Designing a minibinder against a bacterial WYL domain-containing protein

The binder starts out covering an exposed strand edge on a bacterial WYL domain-containing protein, along with neighboring arginine-bearing helices and the target's C-terminal tail. All structures and changes in binding described here are computational predictions, and none has been confirmed by measurement.

Target sequence: MAVNVQMLVTDQLDLGQIRAAIRNRVKLRLVYSDQAGEASERIIWPIGVVYFEAVRLVVGWCELRQDFRHFRTDRIQQVTFLSEVYAAQTCDLLRAWREAEARKNACQVIRSVALEQEVLL

Starting binder: HLSEDIRVEVEGSPGNMMIVRFYDKDGNLVEEIFLLRMGGQKFKVPPETTLKEFIKRFEKFIEKLKKKDPKKYEKYKLNLEDFLEHLKELQ

Computed backbone of the complex, before any changes:
């Protein structure tokens, strides 16, 4: 029996439920608006959250695009928590995502190993 | 329930990115959190810090930001508060 949990984003998205889905490898169906305002539906395998500037991004493997994508939480209109889990381990997907991101930023890949843990937010 | 002391490592970069990695007592990576470009505020932790100490320092950082720059606090409030909630879920 497939039991789906649906969240309408009428206020702010409950990121606690998203983080739980990441921990449990739960597939999500998103209704997501692109920059032009066009909404479309996709299934993603959520693997992480990025706190970027004043927005939050959900990182996931997008089944439609067959690639990792970053989804702004303020553009998610609807989330359905599917009963299906993705088989790949989250740590392996995170590693693959980080490698892909590093390749995109090769000219900035040289980061000092922090001998002191001072970080700019 | 995670171990009593989650060990925290922080990787920073000149692009205002912070990667925070959390390890259990056996050295297994249990969580990775990414923060990027949140207004250039400096946040310091000692080397080899624990999750408990990290949360304590981050709470103080938020309180200092509220007092010193309330407009910036309001701009990043949701991220700061949700990151703090995320950290507390790991305890």
């Amino acid at each position: 029996m497939a039991v789906n949990v649906q969240m309408l984003v009428t206020d702010q998205l409950d990121l606690g439920q998203i983080r739980a889905a990441i921990r449990n490898r739960v597939k999500l169906r998103l209704v997501y608006s692109d920059q032009a305002g066009e909404a479309s539906e996709r299934i993603i395998w959520p693997i992480g959250v990025v706190y970027f500037e004043a927005v939050r991004l959900v990182v996931g493997w997008c089944e439609l695009r067959q690639d990792f994508r970053h989804f702004r939480t303020d553009r998610i209109q609807q989330v359905t928590f599917l009963s299906e889990v993705y088989a790949a381990q989250t740590c392996d997907l995170l590693r693959a995502w980080r490698e892909a991101e590093a390749r995109k930023n090769a000219c900035q890949v040289i980061r000092s190993v922090a001998l002191e843990q001072e970080v700019l937010l | 329930h995670l171990s009593e002391d989650i060990r925290v490592e922080v990787e920073g970069s000149p692009g205002n990115m912070m990667i925070v990695r959390f390890y259990d007592k056996d050295g297994n990576l249990v969580e990775e959190i990414f923060l990027l470009r949140m207004g250039g505020q400096k946040f310091k932790v000692p080397p080899e810090t624990t999750l408990k100490e990290f949360i304590k320092r981050f709470e103080k950082f938020i309180e200092k930001l509220k007092k010193k720059d309330p407009k910036k606090y309001e701009k990043y409030k949701l991220n700061l508060e949700d990151f703090l909630e995320h950290l507390k879920e790991l305890q």

The binder's third strand pairs with the target's backbone at Y51 and E53, while its second helix presents acidic side chains to target R19 and R23. Each candidate makes one binder edit and is compared with the working design, the best so far.

Problem: How does M18Y, in the second strand, compare with the starting binder?

Solution: The two score about the same, so methionine stays. It packs against target V119 and L121, whereas tyrosine meets V119 and L120 in a shifted pose. One set of tail contacts seems to substitute for another.

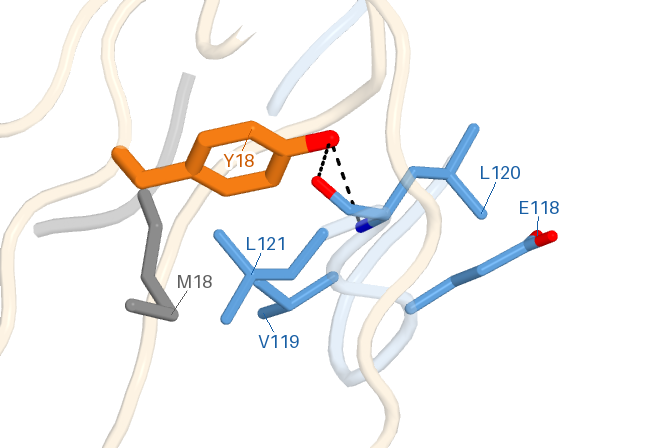
M18Y beside target V119, L120 and L121, with the old side chain gray, the new one orange and target residues blue. These views use one predicted model apiece and draw its polar contacts as dashes; the text counts only contacts that most of the models share.

Problem: What does F83Y do in the second helix?

Solution: It is predicted to impair binding and is dropped. Phenylalanine packs against target Y51. The added hydroxyl may fit poorly there, but the candidate's placement is too uncertain to tell.

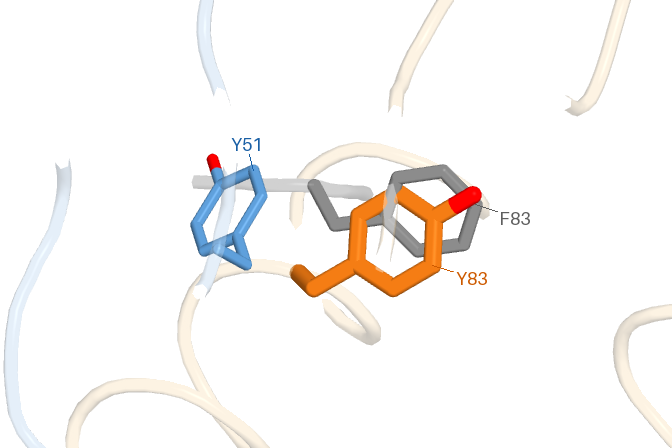
F83Y with target Y51.

Problem: How does the loop edit G40L fare?

Solution: It scores above the working design and is carried forward. Glycine's backbone hydrogen bond to target L121 disappears, and leucine finds no lasting partner. The pose shifts, loosening other tail contacts and bringing binder L36 against target C107 and I110. Any benefit is probably indirect, perhaps because leucine restricts the loop's shape.

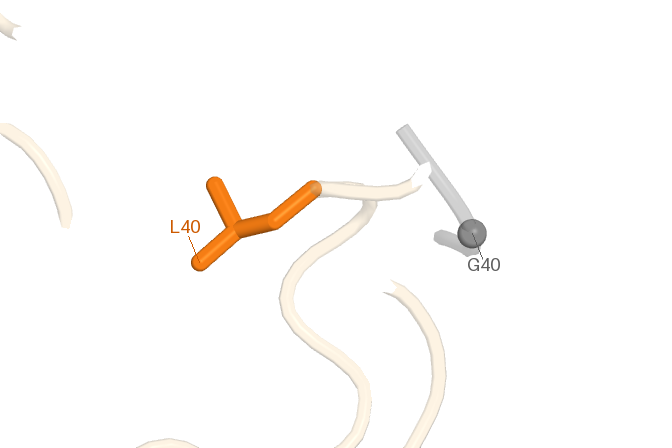
G40L, with the old binder overlaid on the new pose and no target residue near enough to show.

Problem: What follows from N79Y in the second helix?

Solution: This candidate is inferior by the score and is set aside. Asparagine packs against target Y51 and hydrogen-bonds to R56 and the backbone of E53 and V55. Tyrosine only rests against target E53 and A54, suggesting that bulk cannot replace those bonds.

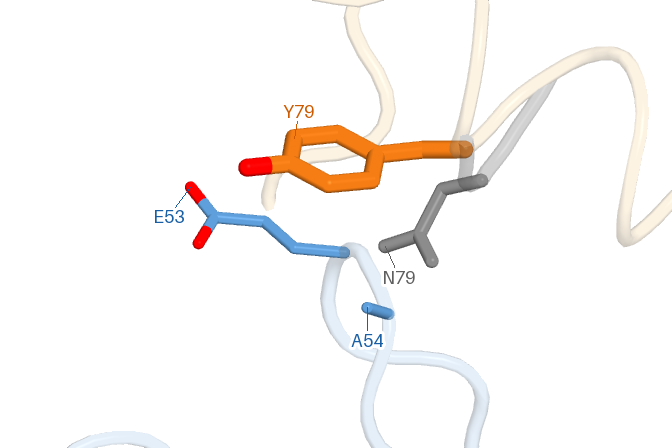
N79Y near target E53 and A54, with the old binder overlaid on the new pose.

Problem: Does I19A, in the second strand, change the prediction?

Solution: The score is essentially level, and isoleucine stays. Neither side chain holds a contact with the target. Binder R37 gains a backbone bond to target E53, while binder L36 loses target I110.

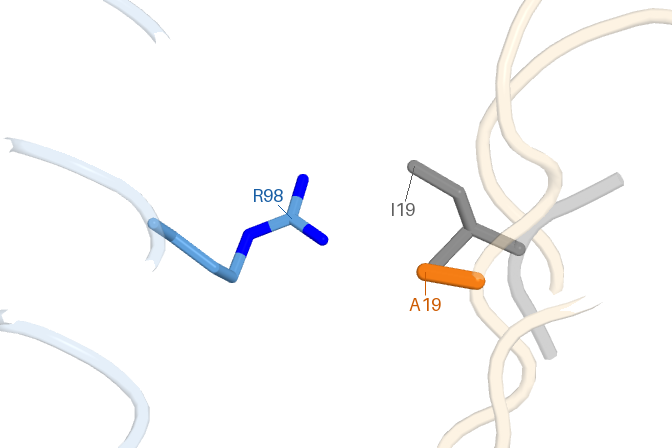
I19A with target R98.

Problem: What about M17L in the same strand?

Solution: Predicted binding is about unchanged, so the edit is not kept. Methionine only grazes target C107, leaving little to lose when leucine makes no stable contact.

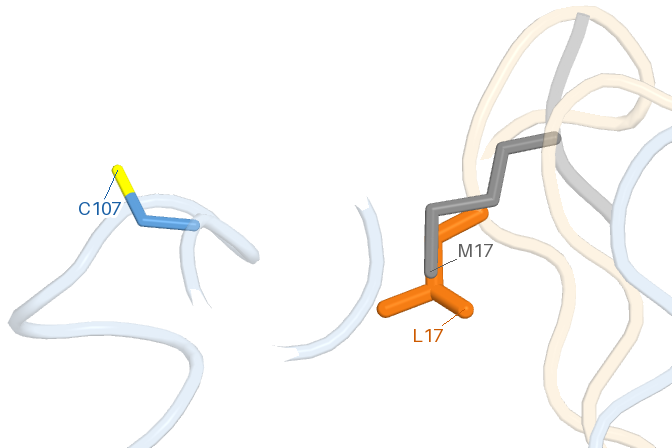
M17L with target C107.

Problem: How does L29F, in the loop before the third strand, compare?

Solution: It is far superior by the score and joins the working design. Leucine just brushes target C91, but the larger ring packs against both C91 and L94, plausibly covering more nonpolar surface. Binder F34 also gains a backbone bond to target V49, and binder E31 a salt bridge to target R23.

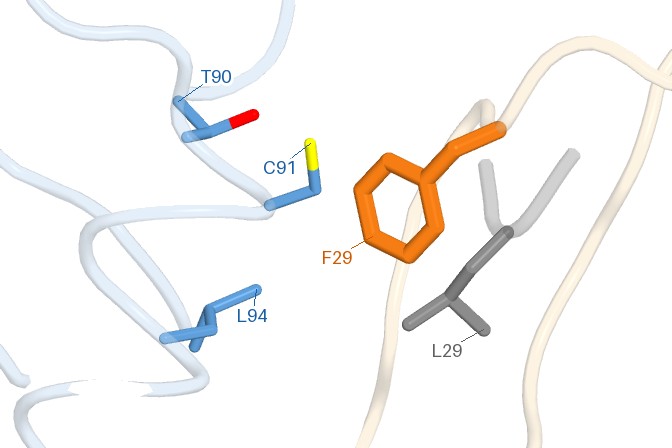
L29F with target T90, C91 and L94.

Problem: What happens with L35Q in the third strand?

Solution: The candidate scores far below the working design and is discarded. Leucine packs against target Y51, which glutamine hardly reaches, and binder L36 loses its backbone bond to target E53. A nonpolar side chain here probably helps seat the paired strands.

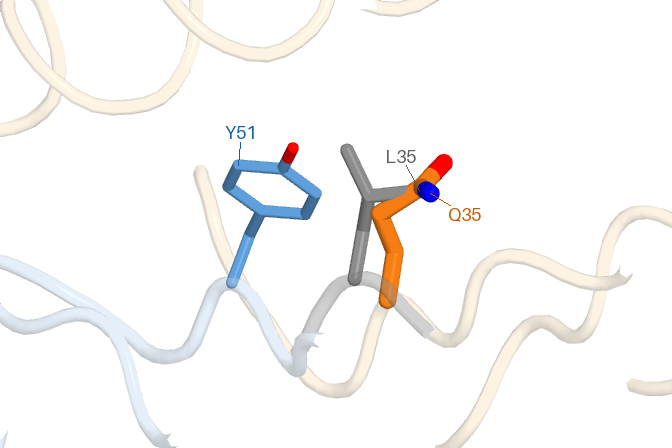
L35Q with target Y51.

Problem: How does E31L fare in that strand?

Solution: It is predicted to impair binding greatly, so glutamate stays. Glutamate lies against target R23 and forms a salt bridge with it. Leucine does neither, and binder E89 loses its bridge to that arginine too. The site appears to favor negative charge.

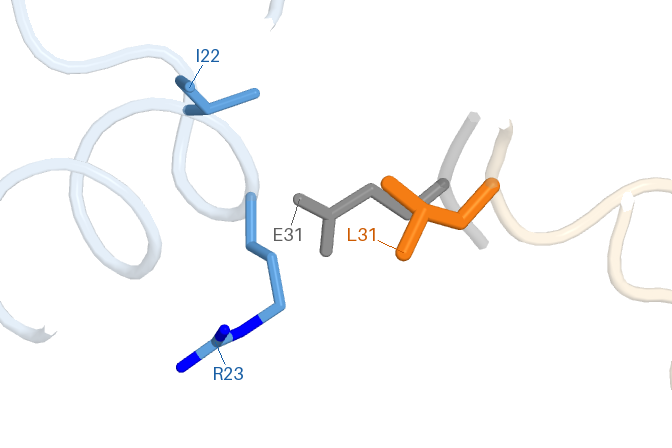
E31L with target I22 and R23.

Problem: What does R37K do just beyond the third strand?

Solution: It scores about even and is not adopted. Both side chains pack against target F52 and E53 and put a positive charge near R111. Lysine lacks the salt bridge to target E53, apparently at little cost.

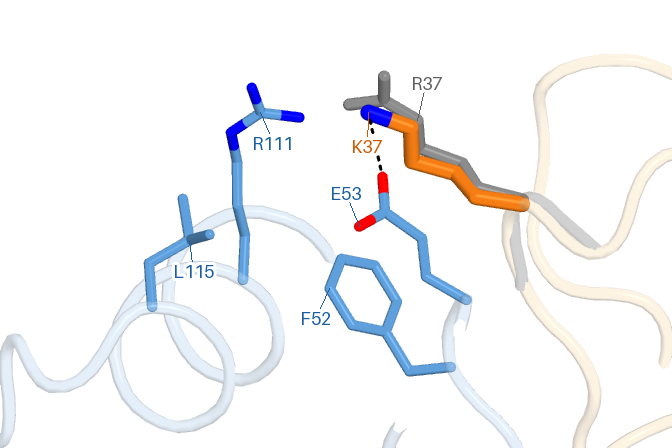
R37K with target F52, E53 and R111.

Problem: What is the effect of F29A?

Solution: This candidate is far inferior by the score, and phenylalanine remains. Alanine gives up the packing on target C91 and L94, and the bonds from binder E31 and F34 that arrived with L29F vanish. Leucine, phenylalanine and alanine together suggest that this position rewards a large nonpolar side chain.

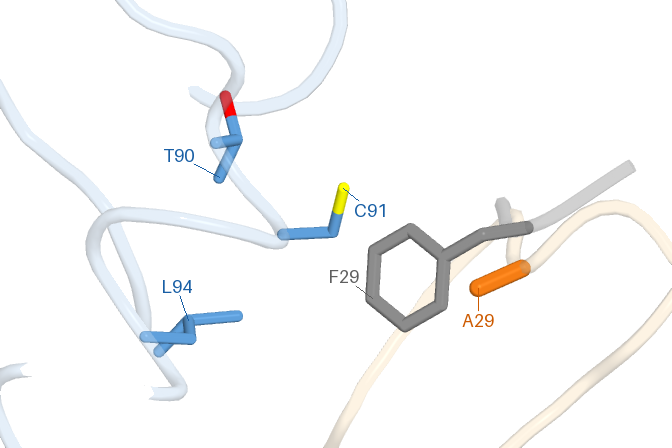
F29A with target T90, C91 and L94.

Problem: How does F34Y, in the third strand, compare?

Solution: The score hardly moves, and the working design stands. Tyrosine preserves the backbone bonds to target V49 and Y51 and the packing on V50, W97 and R98, though not on L94. Either ring seems to serve.

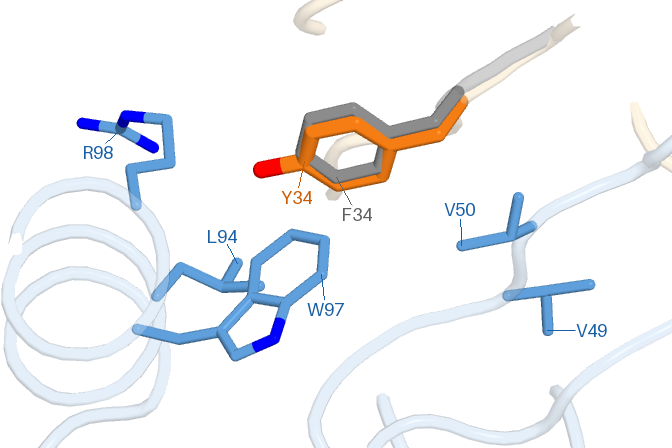
F34Y with target V49, V50, L94, W97 and R98.

Problem: What comes of E89H near the end of the second helix?

Solution: It scores below the working design and is dropped. Glutamate forms salt bridges with target R19 and R23, while the mostly uncharged histidine engages neither. That lost pairing is a likely cause, although binder H86 also loses its hydrogen bond to target Y51.

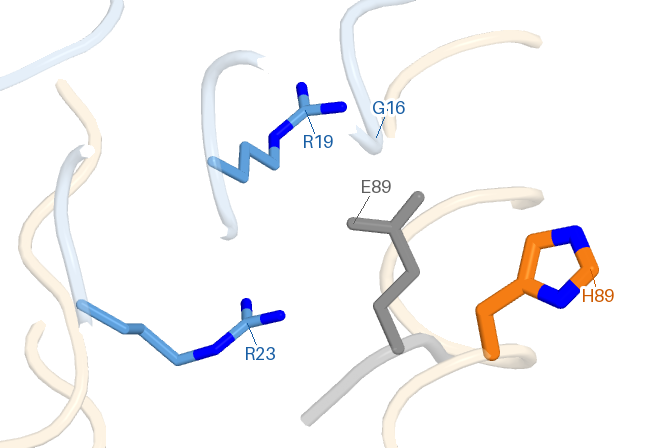
E89H with target G16, R19 and R23.

Problem: How does the loop respond to R37N?

Solution: Predicted binding is much the same, and arginine stays. Asparagine still packs against target F52 and E53, trades the E53 salt bridge for a hydrogen bond and removes the like charge near target R111. Considered alongside R37K, this suggests that charge matters little here.

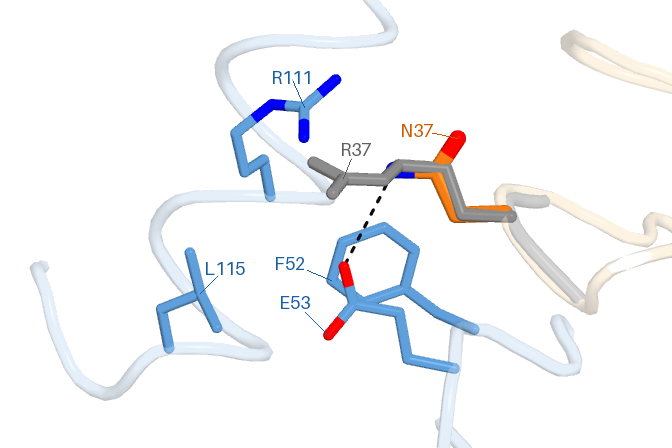
R37N with target F52, E53 and R111.

Problem: What does N79D do in the second helix?

Solution: It is predicted to impair binding severely and is not kept. No reliable pose emerges, so the explanation is tentative. Aspartate matches asparagine's size but cannot donate hydrogen bonds to the target backbone at E53 and V55, and it brings negative charge near E53. Like N79Y, it removes an amide that seems to suit this loop.

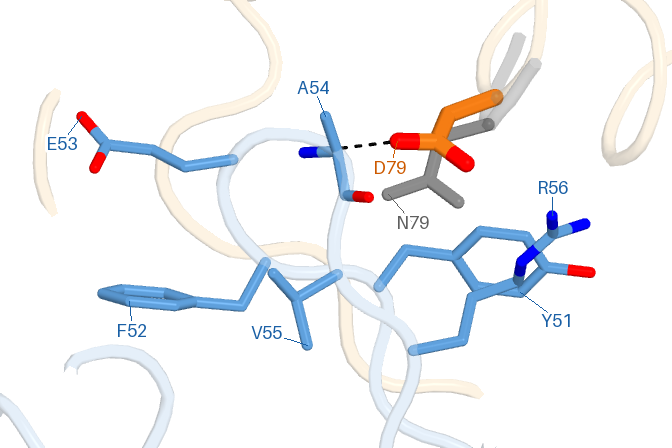
N79D with target Y51, E53, V55 and R56.

Problem: How does H86Q fare in the same helix?

Solution: It is predicted to improve binding and enters the working design. Histidine packs against target R19, V49 and Y51 and hydrogen-bonds to Y51. Glutamine instead packs against target L15 and R19, hydrogen-bonding to R19 and the G16 backbone. Its flexible amide may fit this helix better, outweighing losses such as binder F29's contact with target C91 and binder E89's bridge to target R23.

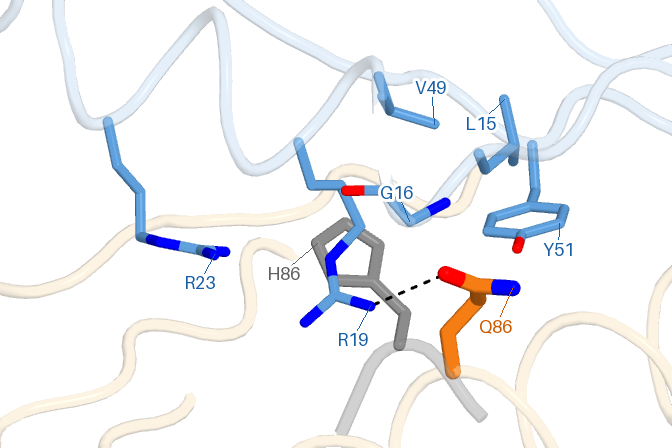
H86Q with target L15, G16, R19 and Y51.

Problem: What about the neighboring edit E85N?

Solution: The candidate scores level with the working design and is left out. Binder E85 pairs with target R19 in the starting model, but by this stage neither it nor asparagine keeps a target contact.

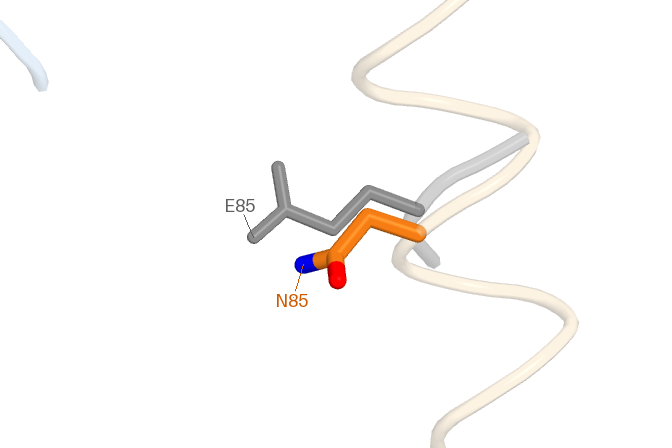
E85N, with no target residue close enough to draw.

Problem: What does the charge reversal R57E do in the first helix?

Solution: It makes no clear difference to the score and is not retained. Neither side chain engages the target, which probably explains the indifference to charge.

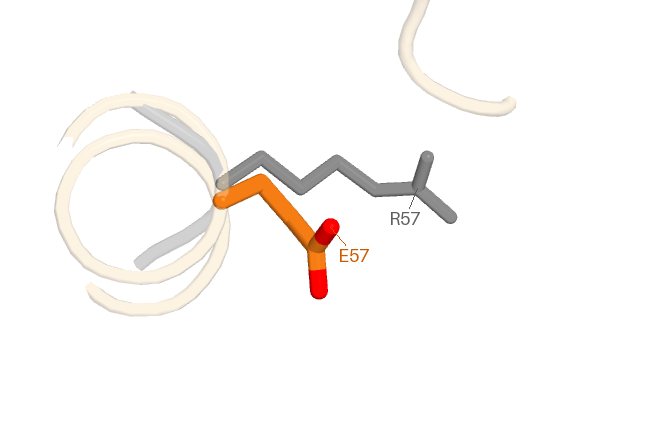
R57E, with no target residue within drawing range.

The best design overall is L29F+G40L+H86Q. It scores far above the start, and its interface is predicted with confidence.

Final binder: HLSEDIRVEVEGSPGNMMIVRFYDKDGNFVEEIFLLRMGLQKFKVPPETTLKEFIKRFEKFIEKLKKKDPKKYEKYKLNLEDFLEQLKELQ

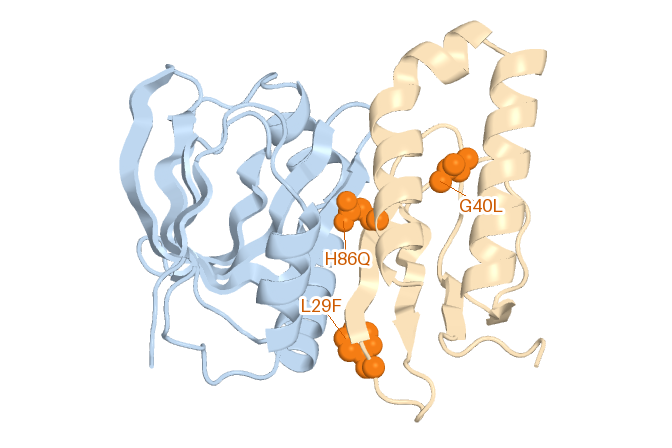
The final complex, with the target pale blue, the binder pale orange and the changed side chains as orange spheres.

The predictions favor a binder that pairs its backbone with target V49, Y51 and E53 through positions 34 and 36. Binder position 34 suits an aromatic ring against target V50, W97 and R98, while nonpolar binder I33, L35 and F83 surround target Y51. They also favor phenylalanine at binder position 29, although its direct contacts do not persist in the final model, and leucine at 40, which appears to act indirectly. The starting contacts with the target's tail seem dispensable.

On the polar side, the models prefer asparagine at binder position 79 for the target's E53 to V55 backbone, glutamine at 86 for target G16 and R19, and glutamates at 31 and 89 for the patch formed by target R19 and R23. Binder positions 17, 18, 19, 37, 57 and 85 tolerate the edits tried. The changes predicted to weaken binding, and so to avoid, are removing either of those glutamates, shrinking 29, putting glutamine at 35, adding a hydroxyl at 83, and placing a bulky ring or an acid at 79.